Mutating a nanobody against a cyclic nucleotide-binding domain-containing protein

The target is a cyclic nucleotide-binding domain-containing protein from Ignavibacteriota, or possibly one domain of it.

Target sequence: MSSMNFFKKDQIITAEGEKANNIFVLVDGKVGIFKKNKKISEFSKPGEIFGELSMILNRPRNATIKAITDCNLLSIEGQLDELIKLYPDISKKLIKTLAERLSDSVE

Starting nanobody, numbered sequentially rather than by an antibody scheme: EVQLVESGGGLVQPGGSLTLSCAASGFDLASSSGAWYRQAPGKKRELVAYILGEPLPSYMKSVKGRFTISRDNAKNSVYLQMNSLRAEDTAVYYCAAHLIYYYLRYWGQGTLVTVSS

All structures and effects on binding here are a model's predictions, presumably reasonable guesses but not measurements.

1. If the binder takes on S33D, its engagement with the target is predicted to be impaired. Ser33 in CDR1 has no lasting contact with the target, yet with aspartate there the binder cannot be placed reliably. The new charge may be unwelcome, but the contacts offer no explanation.

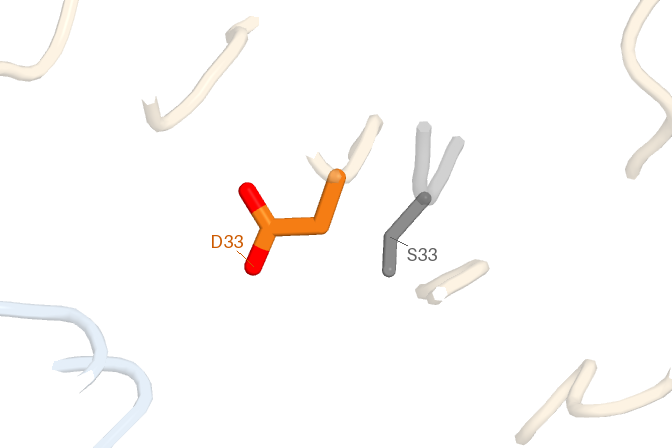
S33D, with the old side chain in gray and the new one in orange; target residues, blue in close-ups, are too distant to appear here. In every panel, a dashed line is a polar contact in that particular model; only those that persist from model to model count as bonds in the text.

2. With Y50L included, the binder is expected to underperform the parent. Tyr50 in CDR2 rests against the target's Met4 and Val27, and the mutant has no dependable modelled position. Leucine is nonpolar like those partners, but may be too short to replace a broad ring.

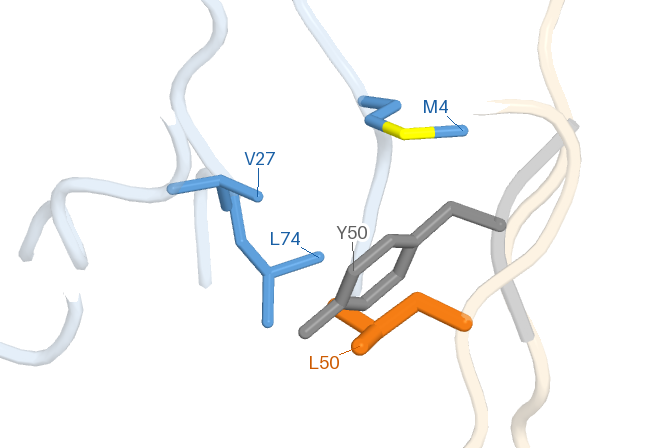
Y50L beside the target's Met4, Val27 and Leu74.

3. Given Y50H, the binder is predicted to bind the target worse. Histidine keeps a ring where tyrosine meets the target's Met4 and Val27, but the binder's placement is again uncertain. Together with the leucine result, this suggests that the patch prefers a large aromatic side chain.

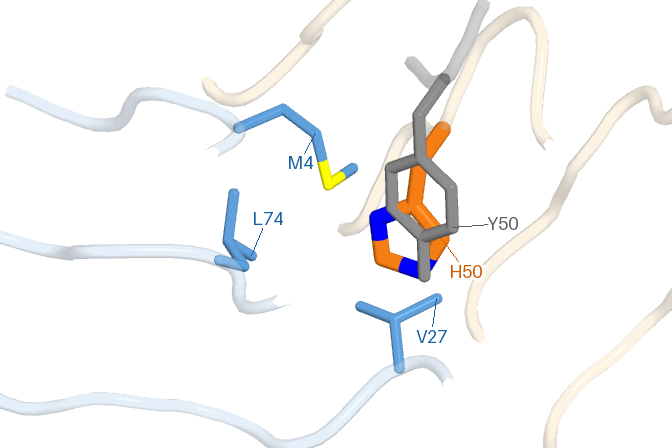
Y50H with the target's Met4, Val27 and Leu74.

4. The computed binding outlook for R105N is negative. Arg105 in CDR3 forms a salt bridge with the target's Asp28 and a hydrogen bond to the backbone of its Val27. Short, neutral asparagine cannot form that bridge, a plausible cause, although the mutant complex is too uncertain to inspect.

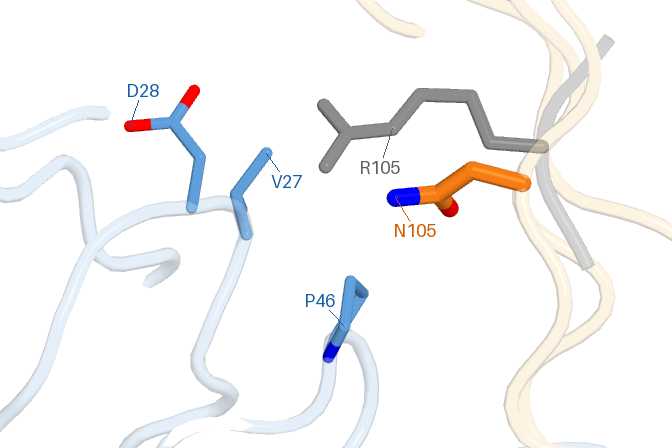
R105N near the target's Val27, Asp28 and Pro46.

5. Think of I100L as a large predicted upgrade to binding. Either side chain at this CDR3 position lies against the target's Val25 and Gly47, while the backbone hydrogen-bonds to its Lys93. The unchanged contacts do not explain the gain, though branching farther from the backbone may let leucine fit more comfortably. This mutant becomes the parent.

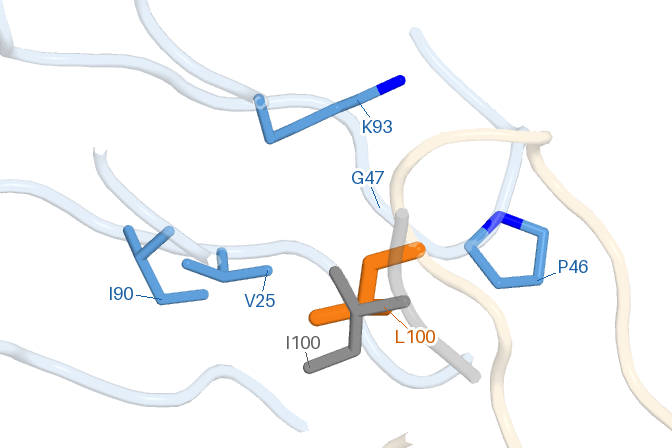
I100L among the target's Val25, Gly47 and Lys93.

6. If the binder takes on L56N, S58Y and Y101F, its modelled engagement is greatly impaired. In CDR2, Asn56 loses leucine's contact with the target's Tyr87, and Tyr58 keeps target Met4 but drops Ser3. In CDR3, Phe101 trades target Lys96 for Lys93, giving up a backbone hydrogen bond. The binder's Leu52 also leaves Tyr87, and no single mutation can be blamed.

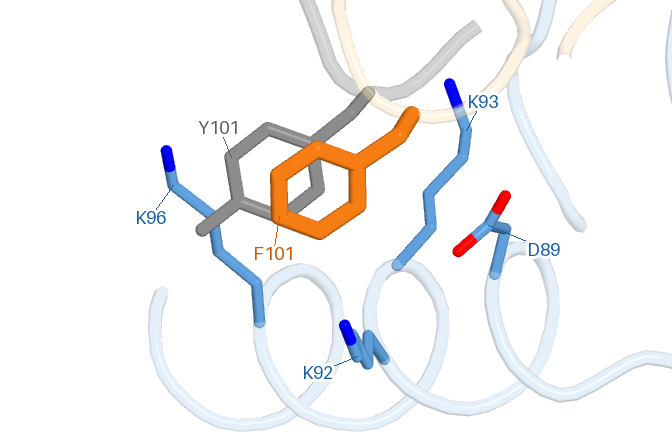
Y101F beside the target's Lys92, Lys93 and Lys96.

7. With S58T, Y59F and R105I included, the binder is expected to track the parent closely. Thr58 lets go of the target's Ser3 and Met4, while the binder's Phe59, Tyr50 and Leu56 settle against Met4. Ile105 keeps target Pro46 but loses arginine's salt bridge and hydrogen bond. New nonpolar contacts may offset the losses, and the parent stays as it is.

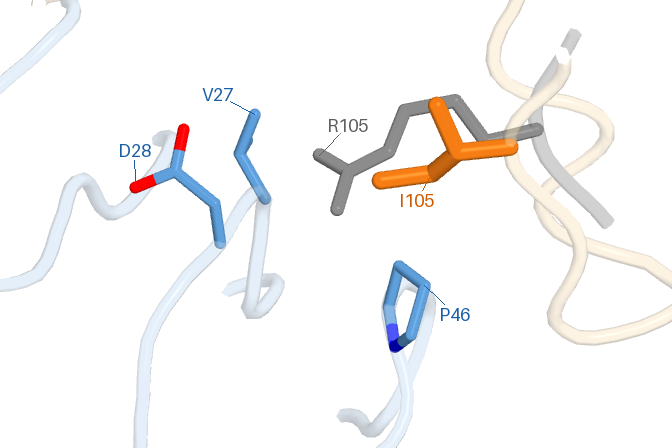
R105I with the target's Val27, Asp28 and Pro46.

8. Given S31R, Y59L and Y101Q, the binder is predicted to bind far worse. Arg31 in CDR1 loses a faint contact with the target's Asp89, and Leu59 moves from grazing target Met4 to resting on Ser2. Tyr101 lies against the target's Lys92 and Lys96, whereas Gln101 only brushes Asp89. That loss looks costly, but this mutant does not isolate it.

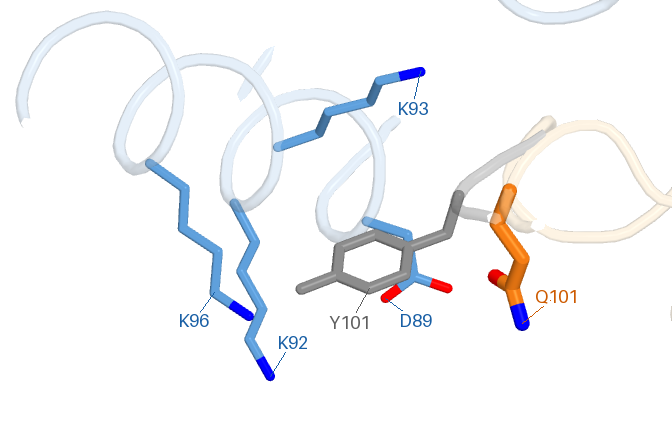
Y101Q near the target's Asp89, Lys92 and Lys96.

9. The computed binding outlook for L56I is positive. Both side chains touch the target's Tyr87, but the binder's nearby Glu54 now meets that ring too and hydrogen-bonds to the backbone of target Asp89, despite their like charges. Isoleucine may shape CDR2 so that this neighbor can engage. L56I joins I100L in the parent.

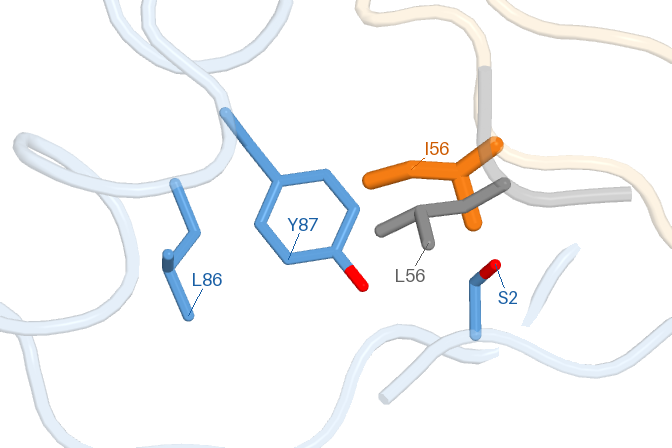
L56I beside the target's Ser2, Leu86 and Tyr87.

10. Think of G34L, E54D and H98Y together as a large predicted downgrade to binding. Glu54 runs along the target's Tyr87, Pro88 and Asp89 and hydrogen-bonds to the backbone of Asp89 and Ile90, whereas Asp54 merely skims Leu86 and Tyr87. The binder's Leu52 and Ile56 also lose Tyr87. Position 34 in CDR1 stays off the target, and the closer contact of Tyr98 in CDR3 with target Val27 and Pro46 does not rescue the combination.

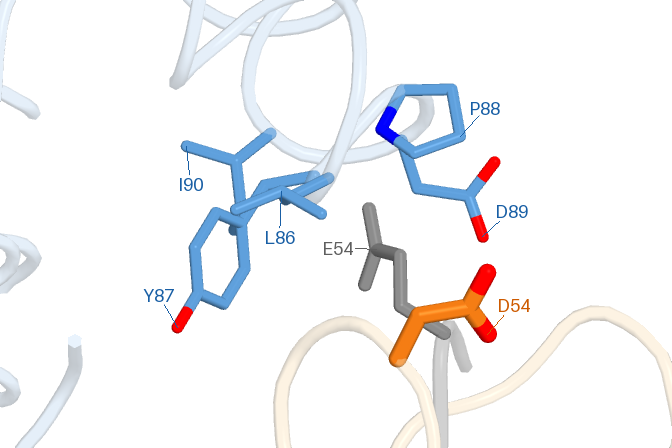
E54D with the target's stretch from Leu86 to Ile90.

11. If the binder takes on E54D alone, its engagement is predicted to be greatly impaired. Aspartate still touches the target's Tyr87 and Pro88 but loses the hydrogen bonds to the backbone of Asp89 and Ile90. One carbon shorter than glutamate, it seems to pay for sitting near negatively charged Asp89 without reaching the backbone groups that would compensate.

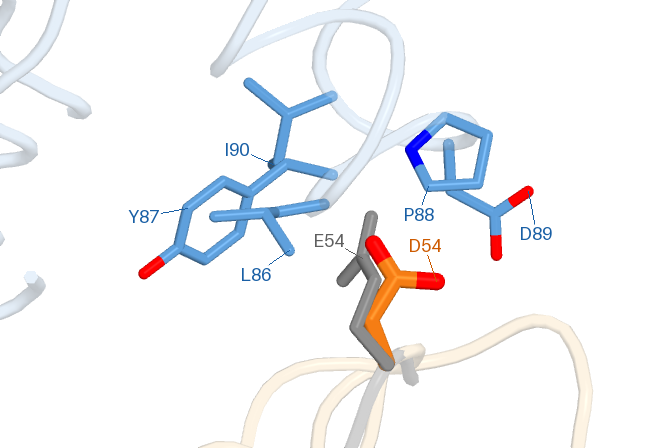
E54D beside the target's Tyr87, Pro88, Asp89 and Ile90.

12. With Y101Q as its only mutation, the binder is expected to fall far behind the parent. Glutamine gives up the target's Lys92 and Lys96 and hardly reaches Lys93, while the binder's Tyr103 loses a hydrogen bond to target Glu100. Lysines have long nonpolar stems beneath their charged tips, and a tyrosine ring probably covers these better than a small polar amide does.

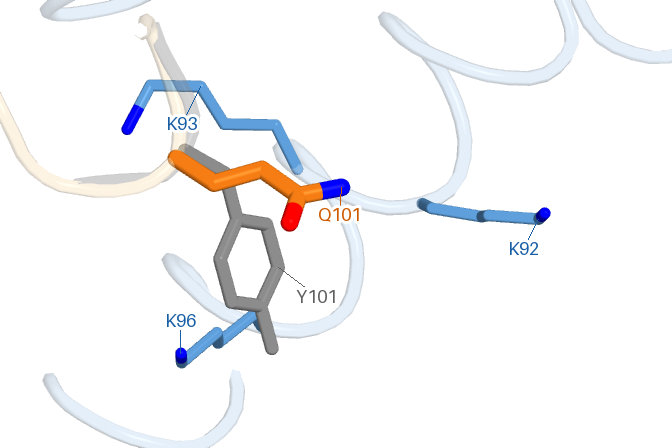
Y101Q among the target's Lys92, Lys93 and Lys96.

13. Given G53S, S58F and L104E, the binder is predicted to bind the target better. Ser53 in CDR2 turns a glancing contact with the target's Asp89 into a hydrogen bond. Phe58 keeps serine's partners, target Ser3 and Met4, and extends to Ser2 and Leu74. Glu104 in CDR3 only grazes target Pro46, while the binder's Tyr101 gains contact and a backbone hydrogen bond with target Lys93. The credit cannot be divided, and all three mutations pass into the parent.

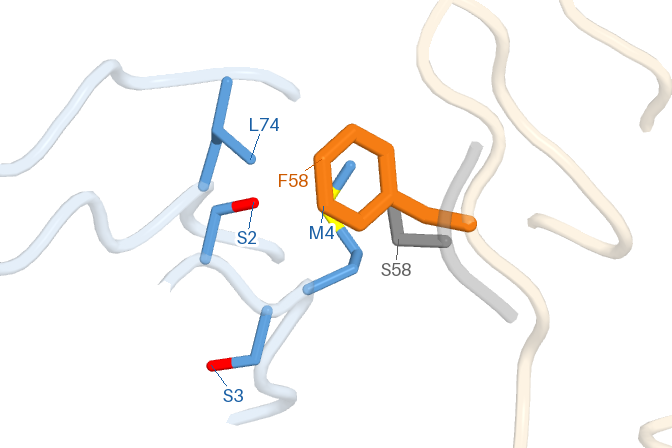
S58F with the target's Ser2, Ser3, Met4 and Leu74.

14. The computed binding outlook for S53Y is negative. Tyrosine leans on the target's Asp89 without making serine's hydrogen bond. The binder's Glu54 also loses its bond to the backbone of target Ile90, and Arg105 its salt bridge with target Asp28. A bulky ring here may nudge the interface out of alignment.

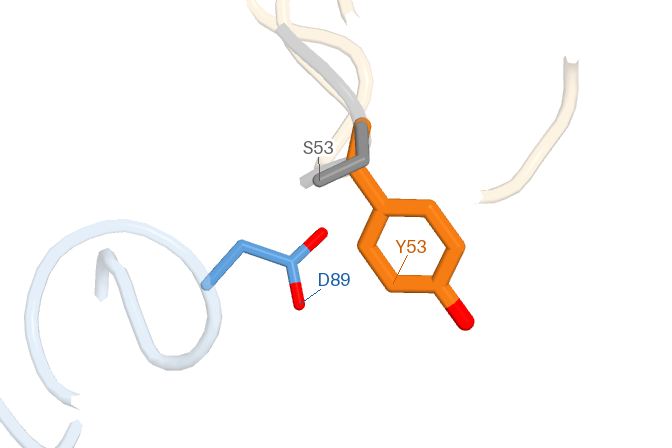
S53Y next to the target's Asp89.

15. Think of I56N, L100I and Y101D together as a large downgrade to modelled binding. Asn56 keeps only a light touch on the target's Tyr87, and Asp101 just brushes Lys93 and Lys96 in the target's lysine cluster. Ile100 retains its backbone bond to Lys93 but shifts its packing from target Gly47 to that lysine. Both CDR2 and CDR3 lose contacts, so the damage may be shared.

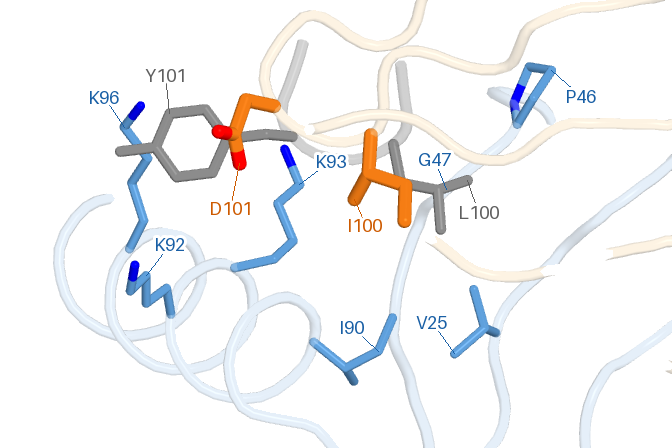
L100I and Y101D near the target's Gly47, Lys92, Lys93 and Lys96.

16. If the binder takes on I56N alone, its engagement is predicted to be impaired. Asparagine hydrogen-bonds to the target's Tyr87, where isoleucine presses against it. The new bond is apparently a poor exchange for nonpolar contact with the ring, perhaps because its polar groups must first give up water.

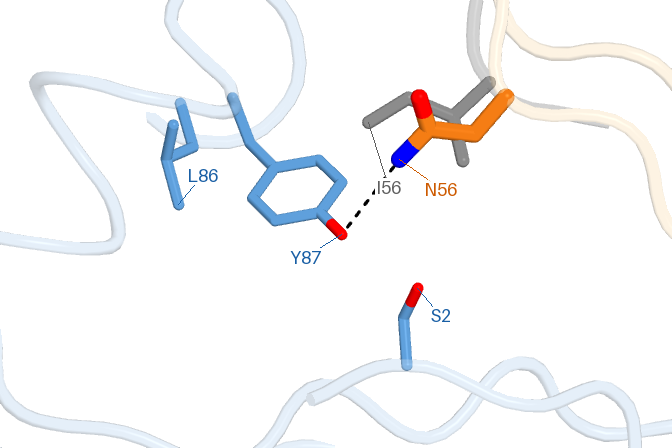
I56N beside the target's Ser2, Leu86 and Tyr87.

17. With only Y101D included, the binder is expected to underperform the parent. Aspartate forms a salt bridge with the target's Lys96, but forfeits tyrosine's packing across Lys92, Lys93 and Lys96, along with the backbone hydrogen bonds. Covering these lysines appears to matter more than matching their charge.

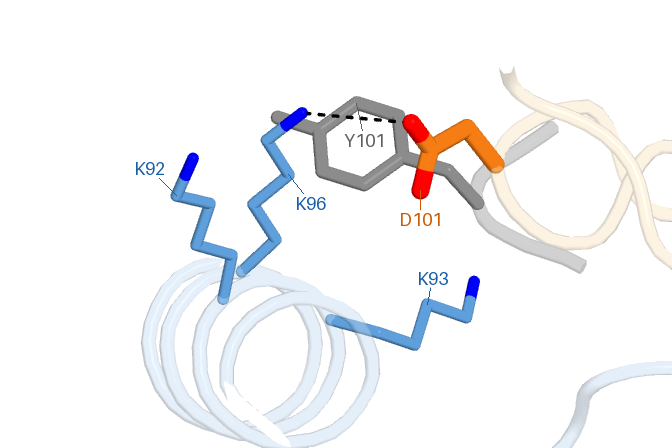
Y101D among the target's Lys92, Lys93 and Lys96.

18. Given L100I, Y101L and Y102R, the binder is predicted to bind worse. Ile100 keeps the target's Gly47 and adds packing with Lys93. Leu101 still covers target Lys92 and Lys93, but loses the packing with Lys96 and the backbone bond to Lys93. Arg102 drops a marginal contact with Lys96, and the binder's Arg105 loses its salt bridge. Undoing I100L may contribute, but the effects are not separated.

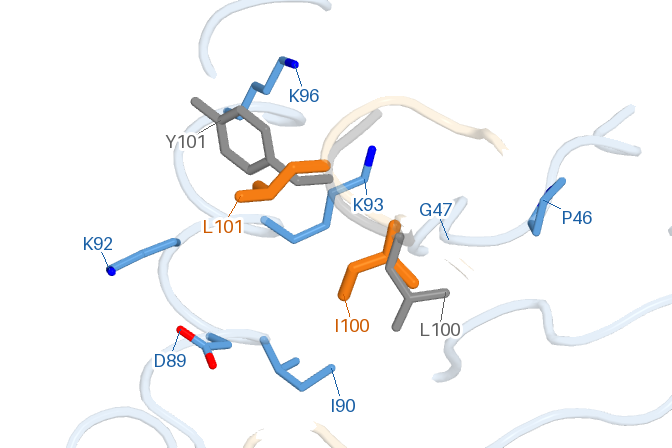
L100I and Y101L with the target's Gly47, Lys92, Lys93 and Lys96.

19. The computed binding outlook for Y50L in the current parent is strongly negative. Leucine touches the target's Leu74 instead of Met4 and Val27. Farther away, the binder's Tyr101 loses its backbone bond to target Lys93, and Arg105 its bridge to target Asp28. Tyr50 may therefore help seat CDR3 as well as covering its own patch.

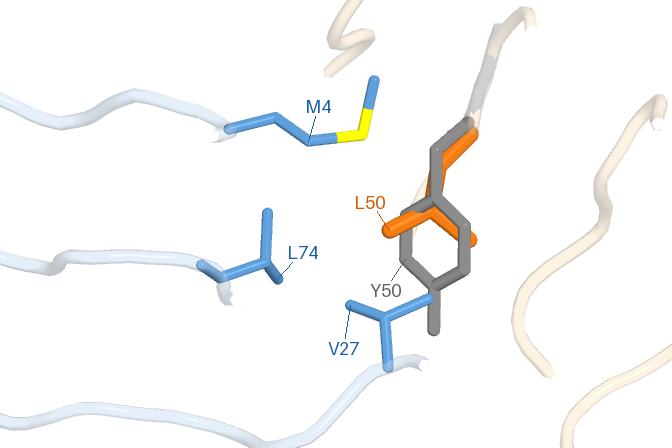
Y50L near the target's Met4, Val27 and Leu74.

The best design is mutant 13, which carries G53S, L56I, S58F, I100L and L104E. It is predicted to bind far better than the starting nanobody, and its interface is modelled with confidence.

Final sequence: EVQLVESGGGLVQPGGSLTLSCAASGFDLASSSGAWYRQAPGKKRELVAYILSEPIPFYMKSVKGRFTISRDNAKNSVYLQMNSLRAEDTAVYYCAAHLLYYYERYWGQGTLVTVSS

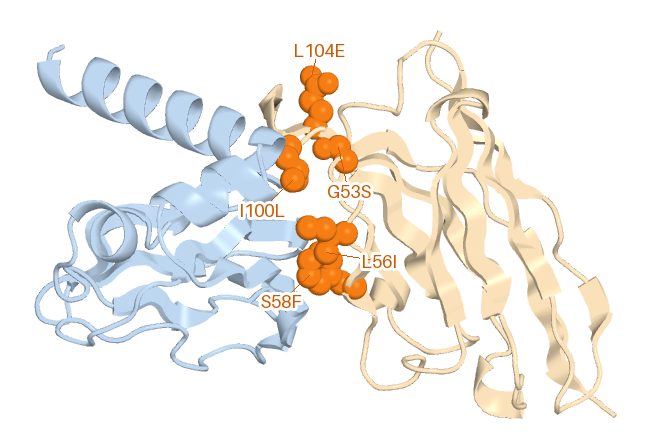
The whole final complex, with the target in pale blue, the binder in pale orange and the side chains that differ from the start as orange spheres.

The predictions favor a binder that covers the target's nonpolar surface around Met4, Val27 and Leu74 with large side chains. Tyr50 has the clearest support. Leu47 and Phe58 share that surface, though the value of Phe58 is never isolated. Nearby, the target's Asp28 pairs with the long, positive Arg105 and accepts a hydrogen bond from framework Tyr37, while framework Lys44 forms a salt bridge with target Asp70.

Along the target's Tyr87 to Ile90, the predictions favor nonpolar isoleucine at binder position 56, alongside Leu52, and a glutamate at 54 long enough to reach the target's backbone. At 53, a small serine that can hydrogen-bond to target Asp89 is preferred to tyrosine. In CDR3 they favor leucine over isoleucine at 100 and tyrosine at 101 across the target's Lys92, Lys93 and Lys96, with the binder's Tyr103 adding hydrogen bonds to target Lys93 and Glu100.

The same predictions argue against shrinking Tyr50, shortening Glu54, adding a bulky ring at 53, or putting aspartate at 33 or asparagine at 105. They also disfavor trading the packing at 56 and 101 for smaller polar side chains, even when the trade brings a new hydrogen bond or salt bridge.